The binder covers a surface of the Halomonas DUF7282 domain-containing protein that combines a largely hydrophobic patch of strands, the loops around it and the N-terminal segment of the chain. In the starting design, a 72-residue minibinder, helix 1 lay across the strands and loops, helix 2 met the N-terminal segment, and helix 3 reached both that segment and the loops.

Target sequence: MMLRYSLAAAALTFGLAGTAAAQSLEVSAQSAGDTATVDAVDVDEAAFVVVHESDAEGNIVAPASIGHAAVAAGVETAIRIPLEREVTAGERLFVMLHRDSGEPGVYEFGPGSVDVDPPMIREGKPVVRPVPVQ

Starting binder sequence: SEEEEEDAISHRFYRRAMQSFLAKLQKKESTPPVEALIADVKEFLAIINELSYEEMERQVDGMLAMGRAIDQ

Predicted starting complex, target first:
Amino acid sequence: MMLRYSLAAAALTFGLAGTAAAQSLEVSAQSAGDTATVDAVDVDEAAFVVVHESDAEGNIVAPASIGHAAVAAGVETAIRIPLEREVTAGERLFVMLHRDSGEPGVYEFGPGSVDVDPPMIREGKPVVRPVPVQ
Amino acid sequence: SEEEEEDAISHRFYRRAMQSFLAKLQKKESTPPVEALIADVKEFLAIINELSYEEMERQVDGMLAMGRAIDQ
């Protein structure tokens, strides 16, 4: 038994030439401290901007995160995200967009709960940006 | 390359998310549907680096849907 979960959506997928709604995330290098800042998001549905930390090897830590903020559909700018801990210069963070697919305004993705508020996808890829703390 | 870095981030994210899902499954009462899903997740984790992230996402969605069905 190999990959048995691949069948249903592929069988009915039509190639659409139309414009897909863009999901975008603009984020710069972060200052040390207990707050992350995101320059802009542009999303076509309610979402969360989520901060994942890196492990000792510099790789994304998931499903746990260290902070999030809800955003409405449309463009939001200058978003502040409170973090559960202080981040320091030399760390690497991963800022990711997640859909708000569970209880509205309540971020539920995490350890033991990875089936709600999954990553937002743009052009077939999760919308995520690695950024340094300075 | 930038594309290679993005793919690596995505694969690690999904691997770690599904490792968390597996840990939760392993705490459930052992029934044939639970054991079958555990086996599927373990096989997925063994080959995840060979999948495109689109294939990876589809497998993840399928396994999570099965987990919800078991919980009904």

All structures and changes in binding described here were computed from modelled interfaces, and none was measured. Each candidate carried one swap in the binder and was compared with the template, the best design up to that point.

## Candidate 1: R12N

R12N, in helix 1, was predicted to improve binding. Arg12 had rested against target Asn59 and hydrogen-bonded to it. Asn12 kept a hydrogen bond with a shorter, uncharged side chain, and binder Glu43 gained contact with target Met2. A long, flexible cation may be unnecessary beside this neutral loop residue. The candidate became the template.

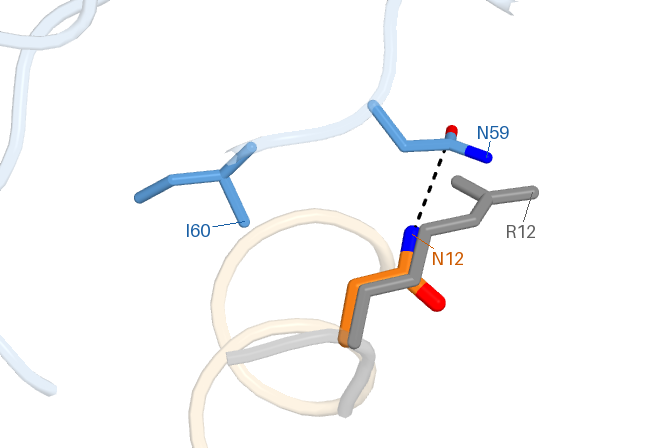
R12N is shown with the old side chain in gray, the new one in orange, and target Asn59 and Ile60 in blue. Dashes in these pictures mark polar contacts in a single prediction; the discussion ignores those that don't recur across predictions.

## Candidate 2: A17L

Predicted affinity fell with A17L, also in helix 1. Ala17 had sat against target Val114, and leucine reached target Phe109 as well. However, binder Arg16 and Ser20 lost their hydrogen bonds to the target backbone, and binder Lys24 lost its packing against target Gly112. The extra bulk may have kept the helix from settling against these loops, and the template retained alanine.

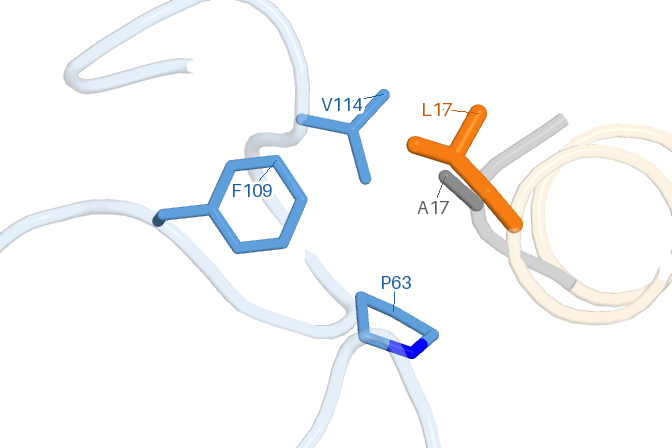
A17L is shown with target Pro63, Phe109 and Val114.

## Candidate 3: R16G

The helix 1 swap R16G was predicted to be beneficial. Arg16 had formed a salt bridge with target Asp55, a hydrogen bond to the Ile60 backbone and a contact with Ala62, whereas glycine only grazed target Ala62 and Pro63. Binder Ser20 switched its hydrogen bond from the backbone of target Gly112 to that of Pro111. Binder Ile9 and Arg68 gained contact with target Ile60 and Asp115, respectively, while binder Tyr14 and Leu64 lost contact with target Pro126 and Asp115.

These exchanges did not clearly explain the result, especially as glycine usually destabilizes helices. Removing a long side chain possibly let the helix seat better. R16G joined R12N in the template.

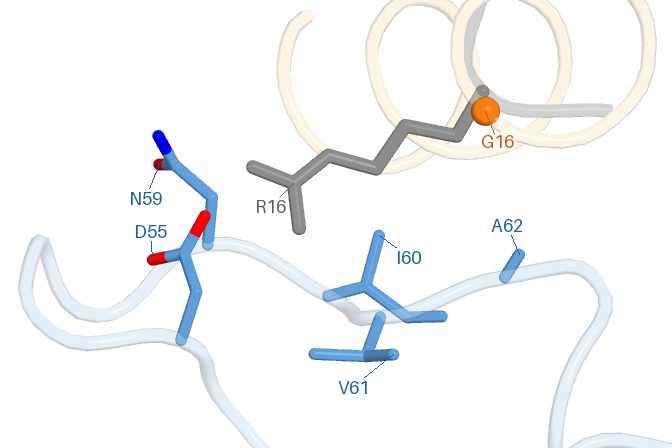
R16G is shown with target Asp55, Asn59, Ile60, Val61 and Ala62.

## Candidate 4: E43A

E43A, in helix 2, was predicted to be neutral and was not kept. Glu43 had leaned on target Met2, which alanine scarcely reached, and binder Asp40 lost its packing against target Arg4. Neither contact appeared to contribute much.

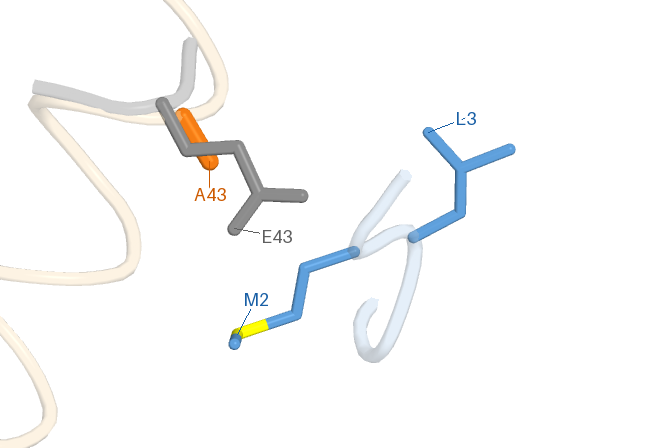
E43A is shown beside target Met2 and Leu3.

## Candidate 5: D40V

Predicted affinity held steady with D40V in helix 2. Asp40 had lain against target Arg4 and Tyr5, forming a salt bridge with the former and a hydrogen bond with the latter. Valine can form neither bond and made no lasting contact. Binder Ile47 and Gln59 also lost packing against the target's N-terminal segment, while binder Leu64 regained target Asp115. Despite their matching charges, the bridging pair seemed dispensable. The template was unchanged.

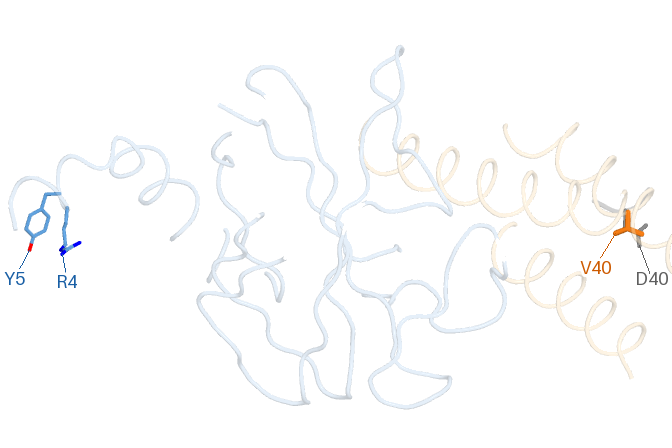
D40V is shown beside target Arg4 and Tyr5.

## Candidate 6: N12S

N12S was predicted to be tolerated, with no advantage over the template, which kept asparagine. Serine lost the hydrogen bond to target Asn59 and only brushed that residue and Ile60. The earlier predicted gain at this helix 1 position therefore probably owed more to removing arginine than to any bond made by asparagine.

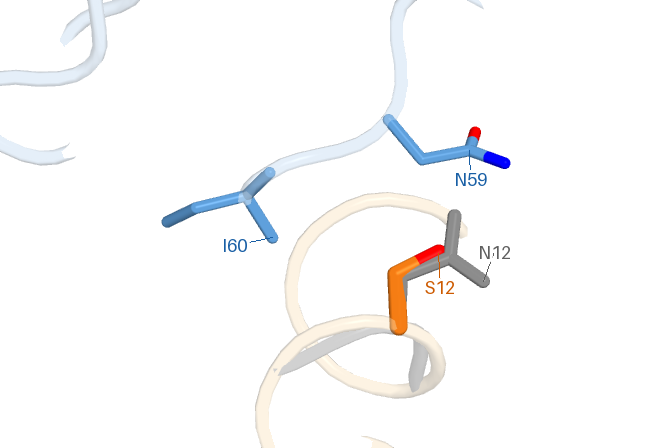
N12S is shown with target Asn59 and Ile60.

## Candidate 7: M63F

M63F, in helix 3, gave neither a predicted gain nor a loss and was set aside. Met63 had rested on target Tyr5, but phenylalanine found no stable partner, although aromatic rings can stack. Binder Asp40 also lost its bonds to target Arg4 and Tyr5, again at no evident cost.

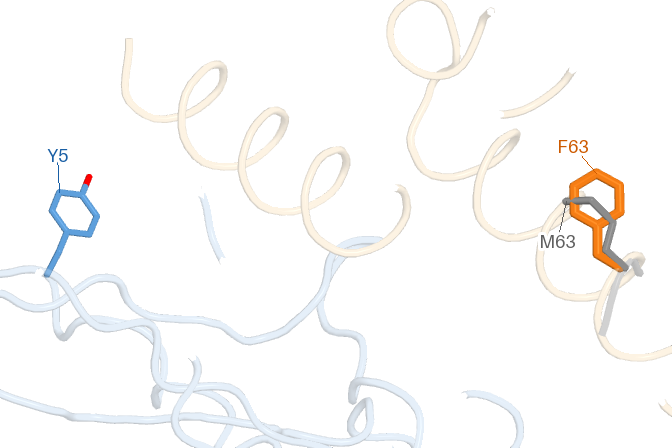
M63F is shown with target Tyr5.

## Candidate 8: I47L

The helix 2 swap I47L was predicted to be neutral. Both side chains lay against target Leu3, suggesting that this hydrophobic contact was indifferent to where the side chain branched. Ile47 stayed in the template.

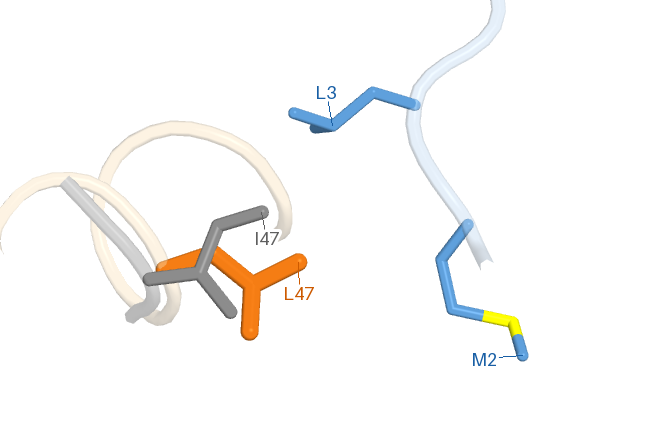
I47L is shown beside target Met2 and Leu3.

## Candidate 9: Q59K

With Q59K in helix 3, predicted affinity was essentially unchanged. Gln59 had contacted target Leu3 and Tyr5 and hydrogen-bonded to the Tyr5 backbone. Lysine maintained none of this, and binder Asp40 lost its bonds to target Arg4 and Tyr5. A positive charge near target Arg4 may have unsettled a segment that contributed little. The swap was not carried forward.

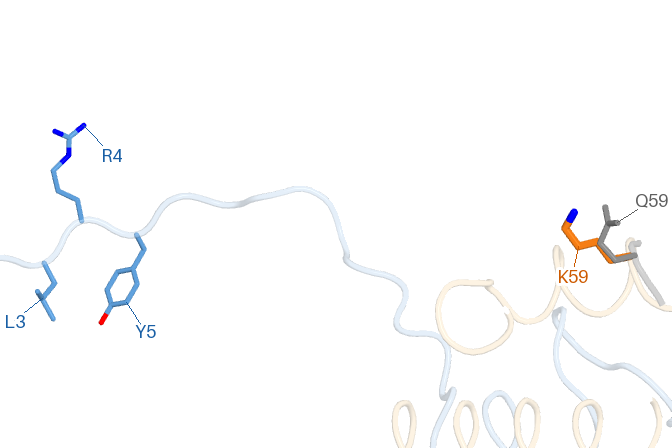
Q59K is shown with target Leu3, Arg4 and Tyr5.

## Candidate 10: I9W

I9W, in helix 1, was predicted to be strongly damaging. Ile9 had nestled among target Ile60, Phe94, Val128 and Pro130, and tryptophan kept the strand contacts but lost Ile60. The salt bridge from binder Glu6 to target Lys125 and the contact from binder Ile47 to target Leu3 disappeared, and the hydrogen bond of binder Ser20 returned to target Gly112. The indole was probably too large for this hydrophobic site and shifted the helix. The template retained isoleucine.

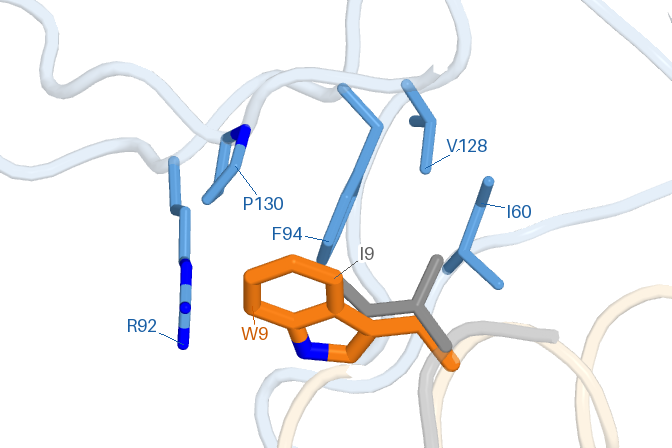
I9W is shown with target Ile60, Arg92, Phe94, Val128 and Pro130.

## Candidate 11: D40Q

D40Q was predicted to be neutral and was not adopted. Glutamine at this helix 2 position kept none of the aspartate's contacts with target Arg4 and Tyr5, and binder Ile47 and Gln59 again lost packing nearby. Polar and nonpolar replacements had thus fared alike, suggesting that the negative charge was not required.

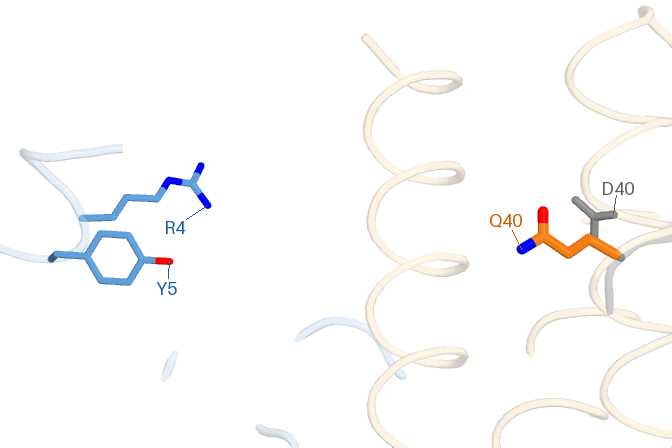
D40Q is shown beside target Arg4 and Tyr5.

## Candidate 12: Y53V

Y53V, in helix 3, produced a predicted gain. Tyr53 had lain across target Gly124 and Lys125. Valine touched only Lys125, while binder Tyr14 recovered its contact with target Pro126. A compact side chain may have allowed this loop to fit better against helix 1. The swap entered the template alongside R12N and R16G.

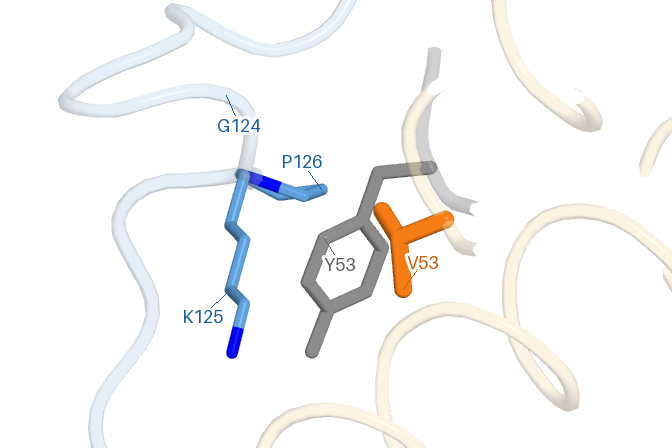
Y53V is shown with target Gly124, Lys125 and Pro126.

## Candidate 13: F44R

F44R, in helix 2, was predicted to impair binding and was discarded. Neither residue engaged the target consistently. Binder Asp40 lost its bonds to target Arg4 and Tyr5, while binder Glu54 and Glu57 gained contact with target Gly124 and Ile121. Similar Asp40 losses had been tolerated, so the contacts did not explain the result. Phe44 may instead support the binder's own hydrophobic core, where a charge would fit poorly.

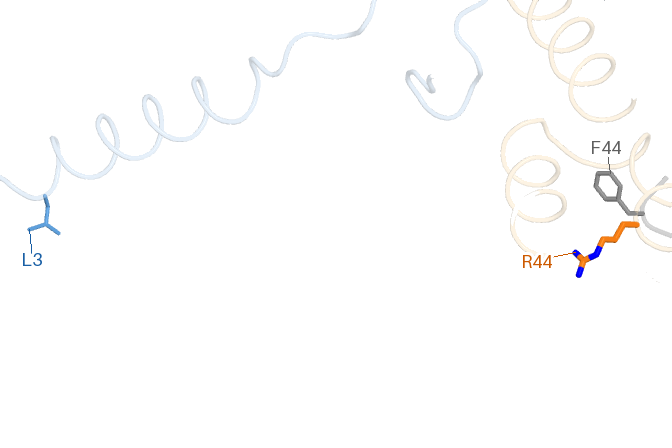
F44R is shown with target Leu3.

## Candidate 14: M63L

Predicted affinity stayed level with M63L, and the template kept methionine. Although hydrophobic and similar in size, leucine did not maintain the contact from helix 3 to target Tyr5. Binder Asp40 lost its bonds to target Arg4 and Tyr5, as it had with M63F.

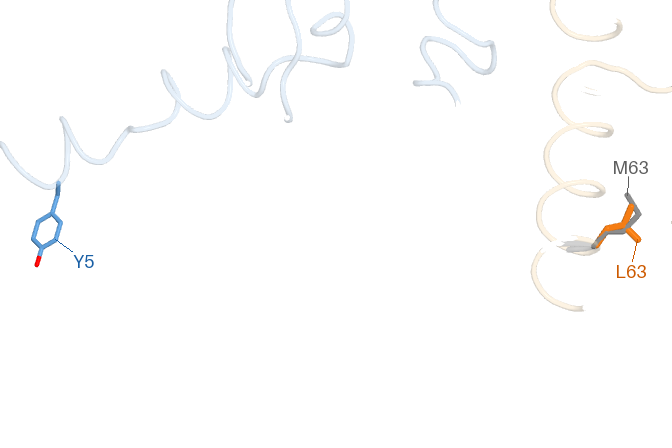
M63L is shown with target Tyr5.

## Candidate 15: L51Y

L51Y, in the loop between helices 2 and 3, was predicted to be tolerated without benefit. Leu51 had made only glancing contact with target Leu3, and tyrosine made none that persisted. Binder Glu54 gained contact with target Gly124, while binder Asp40 lost its bonds to target Arg4 and Tyr5. The position appeared peripheral, and the swap was dropped.

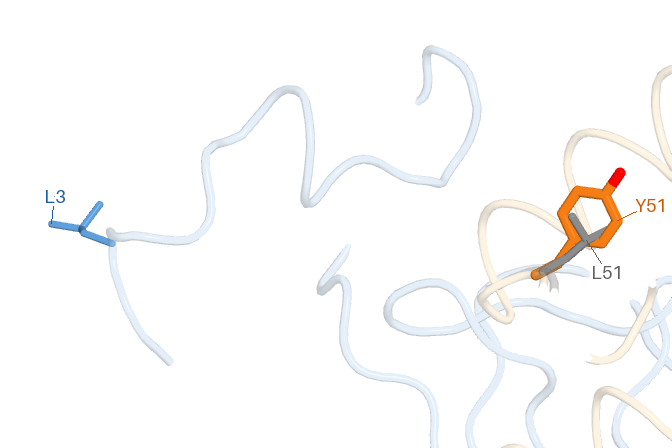
L51Y is shown with target Leu3.

## Candidate 16: M63W

The helix 3 swap M63W was predicted to be neutral and was not retained. Tryptophan lost the methionine's contact with target Tyr5. Binder Phe21 parted from target Val114, the salt bridge from binder Asp40 broke, and the hydrogen bond of binder Ser20 moved from target Pro111 to Gly112. Unlike position 9, this site accepted tryptophan, probably because it did not have to fit closely against the target.

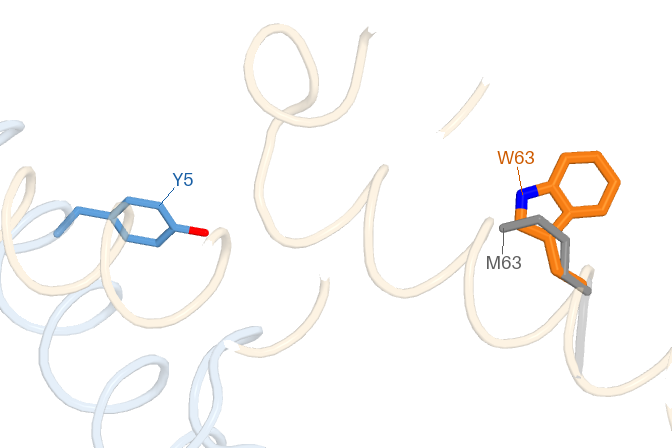
M63W is shown with target Tyr5.

## The resulting design

The best design overall was candidate 12, carrying R12N/R16G/Y53V. It showed a large predicted gain over the starting binder, and its interface was modelled with confidence.

Final binder sequence: SEEEEEDAISHNFYRGAMQSFLAKLQKKESTPPVEALIADVKEFLAIINELSVEEMERQVDGMLAMGRAIDQ

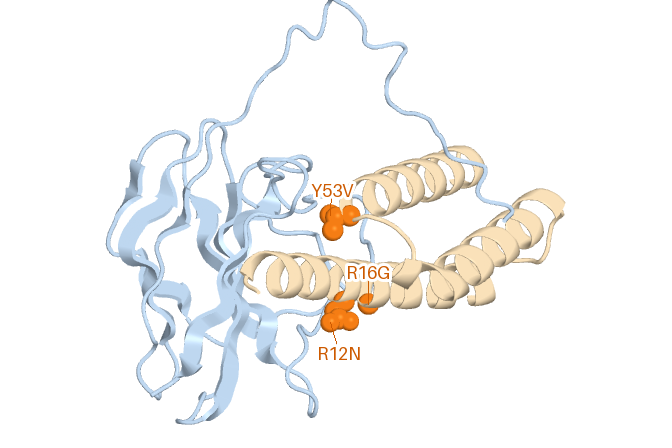
The whole final complex is shown with the target in pale blue, the binder in pale orange and the R12N/R16G/Y53V side chains as orange spheres.

## What the predictions favored

Helix 1 appeared to carry the interface. Binder Ile9 occupied the site formed by target Ile60, Phe94, Val128 and Pro130, and binder Ala17 sat against target Val114. The predictions favored a medium aliphatic side chain at position 9 and a small one at position 17 over the larger ones tried. Binder Phe13 spread its ring across target Ile60, Ala62, Met96, His98, Phe109 and Pro119. Around this center, binder Glu5 paired with target Arg92, binder Glu6 and Asp7 paired with target Lys125, and binder Ser20 and Lys24 hydrogen-bonded to the backbone of target Pro111 and Gly112. Phe13 and these polar residues were never varied, so their importance was inferred from structure alone.

Facing the target's loops, the predictions favored smaller, uncharged binder residues: asparagine or serine at position 12, glycine at 16 and valine at 53. Contacts with the target's N-terminal segment could be lost with little predicted effect, even when they included a salt bridge. Overall, the models favored a closely fitted helix 1 and disfavored added bulk at binder positions 9 and 17, arginine at 12 and 16, and arginine in place of the hydrophobic Phe44.